Scientist: Which surface of the target, a bacterial DUF86 domain-containing protein, does this nanobody cover?

Target: MIDDIIINKSETIKRCIKRINEEYEDNPENLNEYRRQDSIILNIQRLCEACIDIATHIIRKKKLGVPQSSKDSFQILEDNKIIPKELSERLQGMVGFRNVAVHDYQTLNLSIVEKVVEDYIYDGIKLCKEIIKDQKEFKNL

Starting nanobody: QVQLQESGGGLVQPGGSLRLSCAASGTLFSRSDLGWYRQAPGKERELVASILGKDITNYAESVEGRFTISRDNVKNTLYLQMNSLKPEDTAMYYCRDIFNESWGQGTQVTVSS

The two are predicted to dock like this:
Amino acid sequence: MIDDIIINKSETIKRCIKRINEEYEDNPENLNEYRRQDSIILNIQRLCEACIDIATHIIRKKKLGVPQSSKDSFQILEDNKIIPKELSERLQGMVGFRNVAVHDYQTLNLSIVEKVVEDYIYDGIKLCKEIIKDQKEFKNL
Amino acid sequence: QVQLQESGGGLVQPGGSLRLSCAASGTLFSRSDLGWYRQAPGKERELVASILGKDITNYAESVEGRFTISRDNVKNTLYLQMNSLKPEDTAMYYCRDIFNESWGQGTQVTVSS
């Protein structure tokens, strides 16, 4: 029962990655087509929000405080050794991209979008794995 | 330049209600990380409630169940509905836009008989 939110958000992350890959087709030139670009950026935003939702759910369940920001939600997980520092830093970086996309889409650097699509979105899967591992340990206690 | 203006504070009796508003200019609140903070005399400013991204809300334990943070993207306004107010809720309340690292000037809430 307590794992349903994590399961649902993990499926959302997987769908977002699938949708991004369908639009990107392993070809950076596809970022120049506005319809594909818009779909990719929207799914990166949704992926980021699912990751934040997972983090805040764990913070609340373990009573680890109140996150000050989306980035802080991952910092709290790192400070409590729920996720490793490298993963925390990369997730916080992807939130930084999402913040720019929300506030000033026109200034997005496509080379940054390419880096996110090819690499950073898969940190969402790593987060799910770390949380599932932590969930098993919490459940057994 | 981002400007945040709080309103809705005042004097209210214990058990009463107030709704704080924070109007923004120079930025859009949509899907932004936003928060309400408060500072009582002689104390540090503390987070009361946050809304992260689209609709992920968080509350300090002292206000959970009594306060509700919300956002109206059409009006570009952040709200804090405060119910069942207690004397310990007396403080200056501040709106914050976390991305822009911006604060409002604050609105005073005083809960006393």

Colleague: A patch of helices and loops mixing charged, polar and hydrophobic side chains. All structures and outcomes here are computed rather than measured, so real binding may differ. Numbering runs sequentially along each chain.

Scientist: Round one makes Arg31Tyr and Asp33Leu in the binder's CDR1. Arg31 salt-bridges target Glu49 and touches Val102; Asp33 salt-bridges target Arg98 and hydrogen-bonds Ser70. Does the pair favour binding or disfavour it?

Colleague: Strongly disfavours it, the prediction says. No reliable pose emerges, perhaps because both charge pairs disappear.

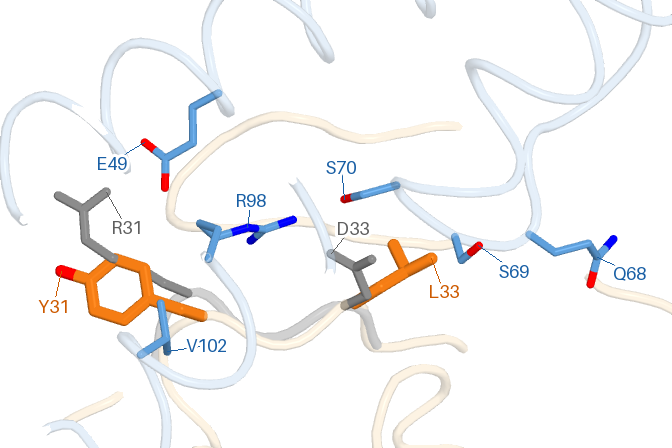
Arg31Tyr and Asp33Leu overlaid on the starting pose, with old side chains gray, new ones orange, and target residues including Glu49 and Arg98 blue. These views use one predicted model apiece and draw its polar contacts as dashes; only those that persist from model to model count as bonds in the text.

Scientist: In CDR2, Leu52 rests against target Pro67 and Ser69. What is the expected outcome of Leu52Tyr?

Colleague: Probably improved binding, and this becomes the baseline. Tyrosine reaches target Ile52 and Thr56 and hydrogen-bonds the backbone of Pro67 and Ser69. Bridging helix and loop may outweigh the hydrogen bonds lost elsewhere.

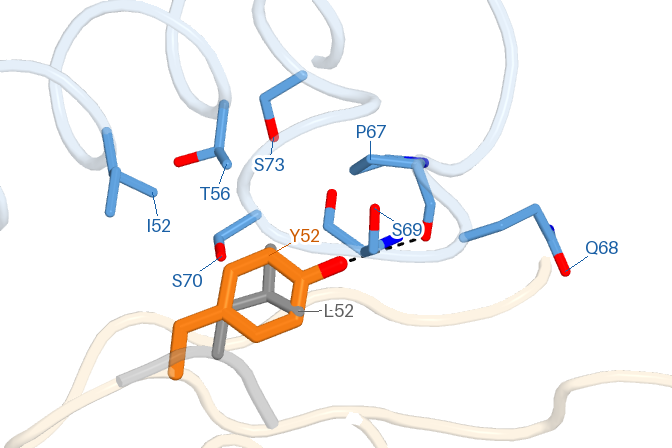
Leu52Tyr beside target Ile52, Thr56, Pro67 and Ser69.

Scientist: Binder Asp33 holds target Ser70 and Arg98, while CDR2's Lys54 grazes target Glu49. What is the expected affinity change for Asp33Gly with Lys54Glu?

Colleague: A large decrease, with no dependable pose. Glycine cannot replace aspartate's side-chain bonds, and glutamate may repel target Glu49.

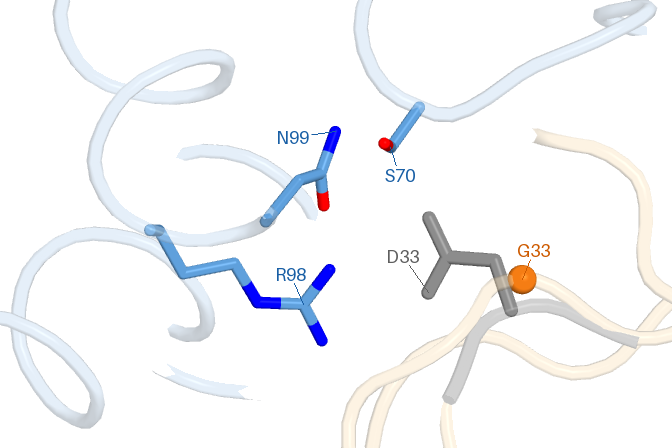
Asp33Gly overlaid on the baseline pose, near target Ser70, Arg98 and Asn99.

Scientist: Arg31Gly, Tyr52Trp and Asn58Gln replace target Glu49's partner, the bridging tyrosine and a CDR2 contact with target Pro67. Do they favour binding?

Colleague: They are predicted to disfavour it sharply. Placement is uncertain; a missing salt bridge or an oversized ring could be responsible.

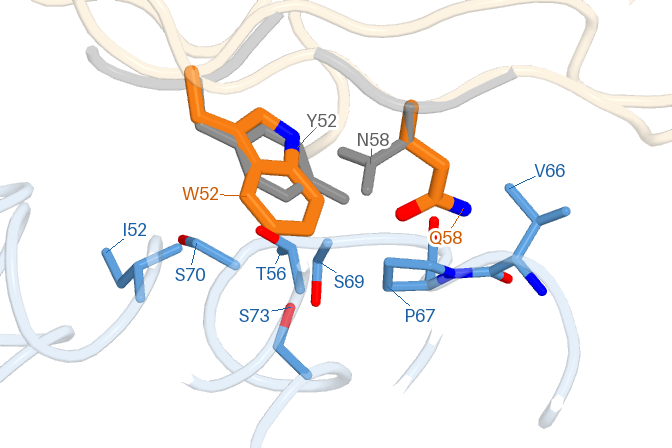
Tyr52Trp and Asn58Gln overlaid on the baseline pose, near target Ile52, Pro67 and Ser69.

Scientist: CDR2's Ile56 lies against target Glu49, Ile52, Asp53 and Thr56. What outcome is expected from Ile56Ser?

Colleague: Probably much diminished binding. Serine hydrogen-bonds target Asp53 and Thr56, but binder Tyr52 loses contact with that helix. Isoleucine may be supporting the ring's packing in this design.

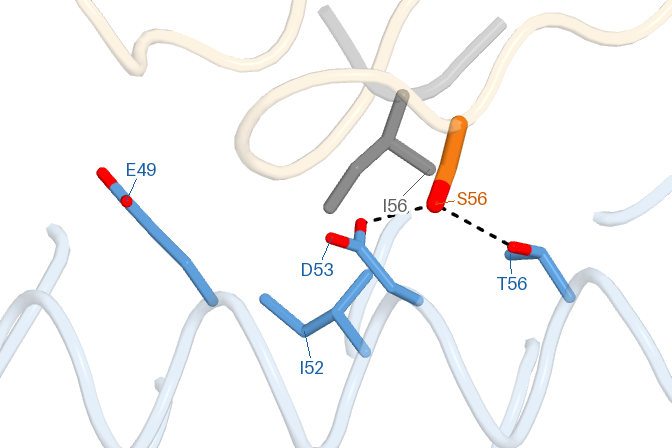
Ile56Ser beside target Glu49, Ile52, Asp53 and Thr56.

Scientist: Tyr52Phe and Asn58Arg alter two contacts with target Pro67, and Phe99Trp enlarges a CDR3 ring touching target Asn99 and His103. What is the expected affinity change?

Colleague: A large decrease. Binder Phe52 keeps its packing but lacks the hydroxyl for backbone bonding. Arg58 bonds to target Thr56 instead, and Trp99 trades target His103 for Arg98. Any of these could contribute.

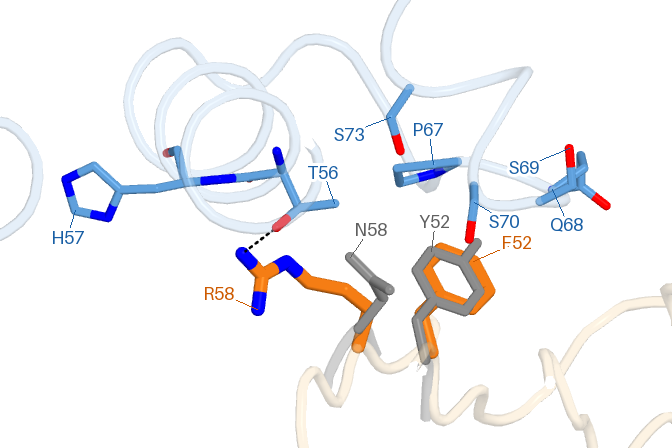
Tyr52Phe and Asn58Arg beside target Thr56, Pro67 and Ser69.

Scientist: CDR1's Leu28 brushes target Val102, and CDR2's Ser50 has no lasting contact in this baseline. Do Leu28Ile and Ser50Phe favour binding or disfavour it?

Colleague: They heavily disfavour it in the model, leaving no convincing pose. The old contacts don't explain this, though phenylalanine might crowd the target loop.

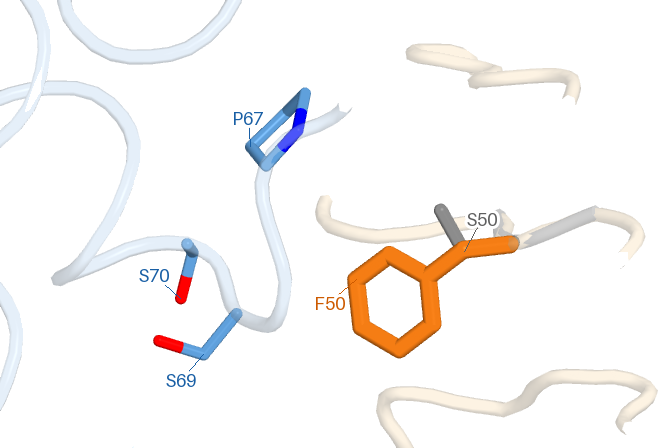
Ser50Phe overlaid on the baseline pose, near target Pro67, Ser69 and Ser70.

Scientist: Leu28Arg puts charge near target Val102, and Asp33Tyr replaces the partner of target Ser70 and Arg98. What is the expected outcome?

Colleague: Probably far weaker binding, without a settled pose. A bulky ring may fit poorly where a small carboxylate sits, though the arginine could also matter.

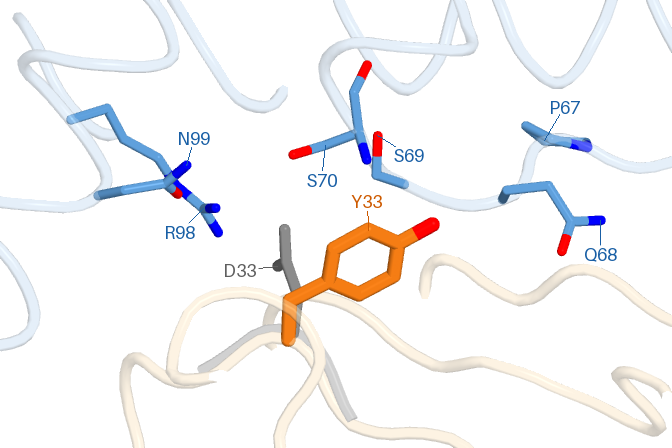
Asp33Tyr overlaid on the baseline pose, near target Ser69, Ser70 and Arg98.

Scientist: Binder Arg31 pairs with target Glu49, CDR2's Gly53 skims target Glu49 and Arg98, and CDR3's Asp97 skims target His103. How is affinity expected to move with Arg31Lys, Gly53Asn and Asp97Leu?

Colleague: Steeply down, with no trustworthy pose. Keeping a positive charge at 31 isn't enough in this combination, and the cause remains unclear.

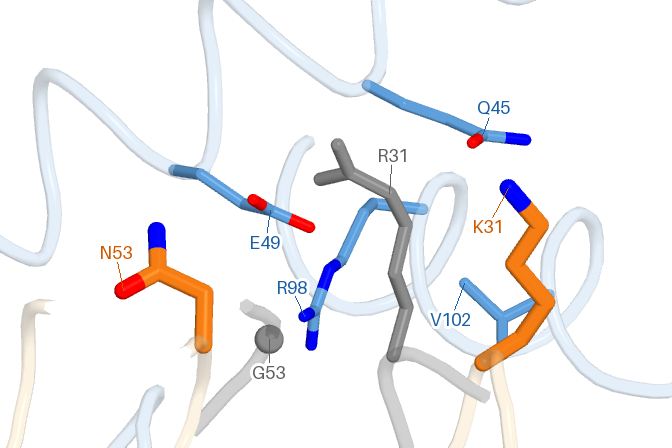
Arg31Lys and Gly53Asn overlaid on the baseline pose, near target Glu49 and Arg98.

Scientist: Arg31Ile, Tyr52Phe and Asn58Val put hydrophobic groups at the contacts with target Glu49, Ser69 and Pro67. Does that favour binding?

Colleague: It greatly disfavours predicted binding. No pose is clear, plausibly because both the salt bridge and the hydroxyl's bonds become impossible.

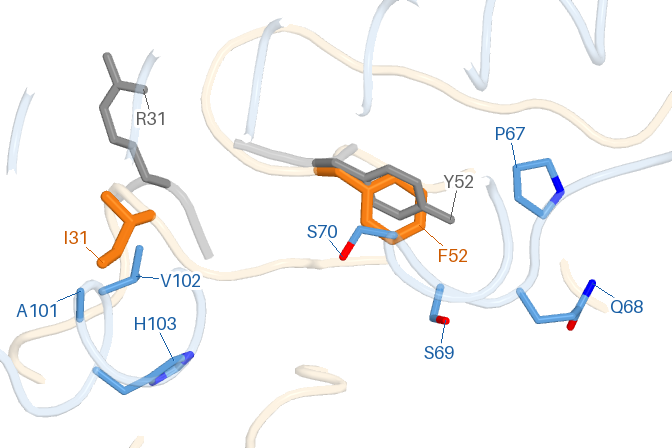
Tyr52Phe and Arg31Ile overlaid on the baseline pose, near target Pro67, Ser69 and Val102.

Scientist: Tyr52Leu and Ile56Ser shrink two residues touching target Ile52 and Thr56, while Phe99Tyr extends the ring against target Asn99 and His103. What is the expected outcome?

Colleague: Probably improved binding, so all three enter the baseline. Tyr99 adds a hydrogen bond to target Asp104, Ser56 bonds to target Thr56 and Arg60, and Leu52 returns to target Pro67 and Ser69. Binder Tyr37 regains a bond to target Gln68, although Asp33 loses its salt bridge. Serine's earlier cost may depend on having Tyr52 nearby, or Tyr99 may compensate for it.

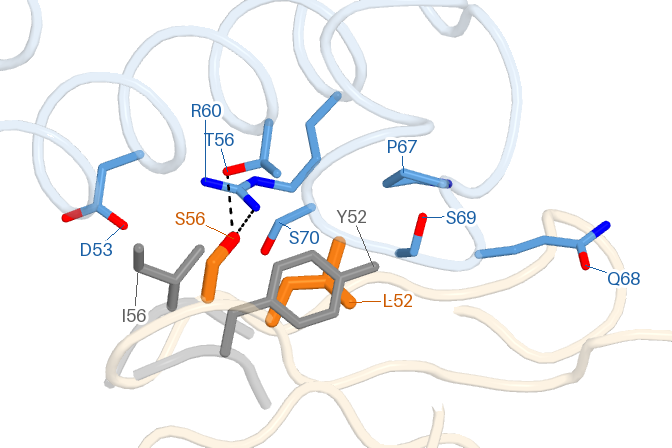
Tyr52Leu and Ile56Ser beside target Thr56, Arg60, Pro67 and Ser69.

Scientist: Binder Leu52 sits on that loop, and Gly53's backbone now bonds to target Ser70. What affinity change is expected for Leu52Phe with Gly53Ala?

Colleague: A large decrease. Phenylalanine packs widely and alanine meets target Glu49, but hydrogen bonds to target Arg60, Pro67 and Gln68 vanish. The ring may nudge the binder out of position, despite new salt bridges elsewhere.

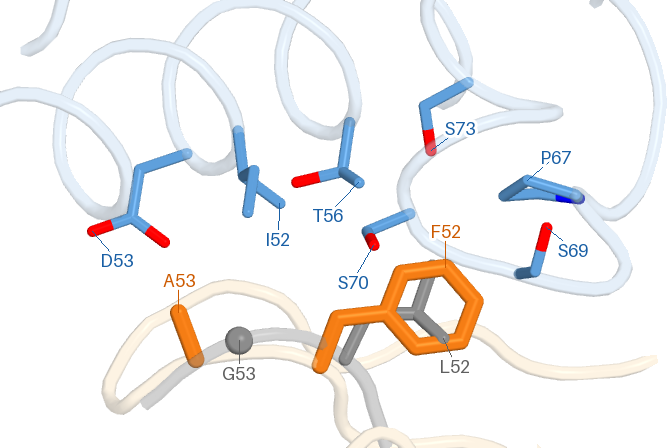
Leu52Phe and Gly53Ala beside target Ile52, Thr56, Pro67 and Ser70.

Scientist: Does Gly53Pro alone, at that backbone contact with target Ser70, favour binding or disfavour it?

Colleague: Neither, it seems from the prediction, so the baseline stays. Proline nestles against target Glu49 and Arg98, perhaps offsetting the lost bond. Glycine appears dispensable here.

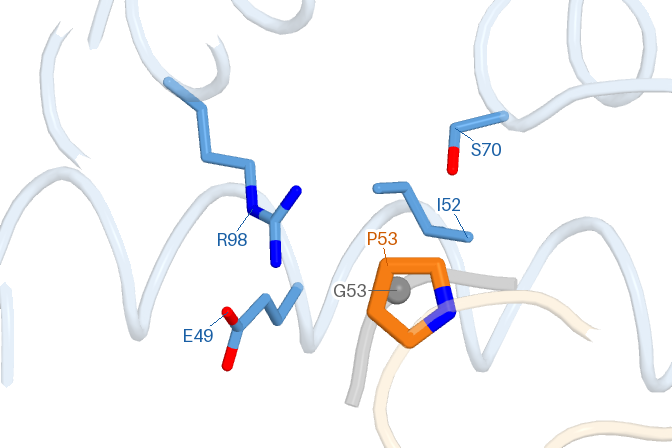
Gly53Pro beside target Glu49, Ser70 and Arg98.

Scientist: Gly53Thr replaces the same glycine, and Ser56Asn replaces the partner of target Thr56 and Arg60. What is the expected outcome?

Colleague: Probably improved binding, and both carry forward. Threonine fits against target Glu49, Ile52 and Arg98. Asparagine keeps serine's bonds and adds one to target Asp53, its amide being both donor and acceptor. Either change, or both, could supply the gain.

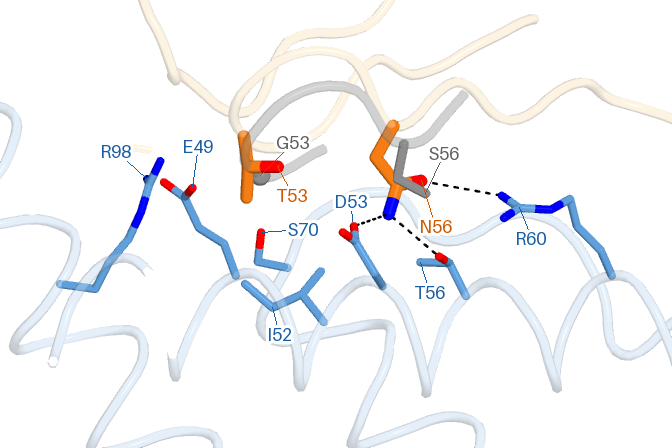
Ser56Asn and Gly53Thr beside target Glu49, Asp53, Thr56 and Arg60.

Scientist: Binder Tyr99 covers target Asn99 and His103 and bonds to Asp104. What is the expected affinity change for Tyr99Gln?

Colleague: A decrease, so tyrosine stays. Glutamine touches only target Asn99, suggesting that polarity cannot substitute for a broad ring with a well-placed hydroxyl.

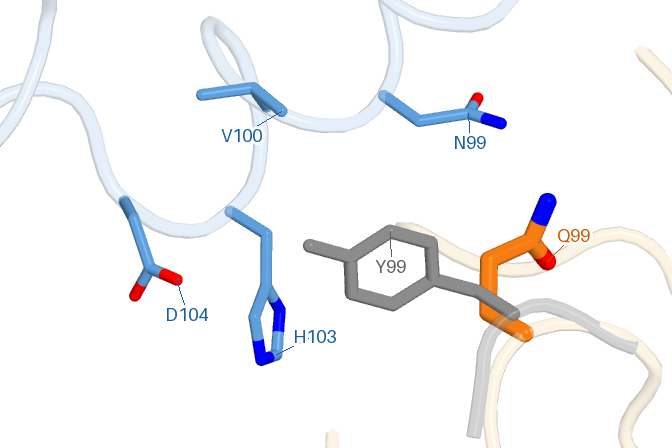
Tyr99Gln beside target Asn99, His103 and Asp104.

Scientist: Which design comes out best overall?

Colleague: The one from round fourteen, predicted to bind far better than the start. Its net changes are Gly53Thr, Ile56Asn and Phe99Tyr: QVQLQESGGGLVQPGGSLRLSCAASGTLFSRSDLGWYRQAPGKERELVASILTKDNTNYAESVEGRFTISRDNVKNTLYLQMNSLKPEDTAMYYCRDIYNESWGQGTQVTVSS

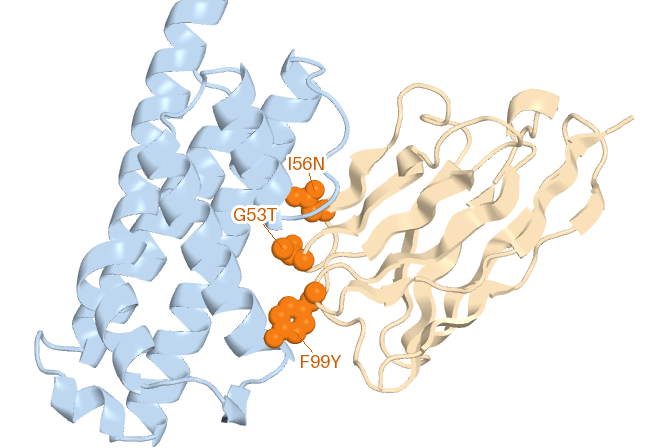
The final complex, with the target pale blue, the binder pale orange and side chains differing from the start as orange spheres.

Scientist: So what does this target want from a binder?

Colleague: The predictions favour tyrosine at binder position 99, covering target His103 and reaching Asp104. In CDR2 they favour a combination: Leu52 against the target loop, a compact Thr53 for packing, and Asn56 bonding to target Asp53, Thr56 and Arg60. Tyrosine also suits position 52 when hydrophobic Ile56 accompanies it.

They favour keeping binder Arg31 opposite target Glu49 and Asp33 beside target Ser70, though neither is ever changed alone. Framework Tyr37 and Leu47 also meet target Gln68, but their importance is untested.

They argue against pairing Ser56 with Tyr52, and against glutamine at 99. Phenylalanine at 50, and phenylalanine or tryptophan at 52, look risky too, although that evidence comes only from combined changes.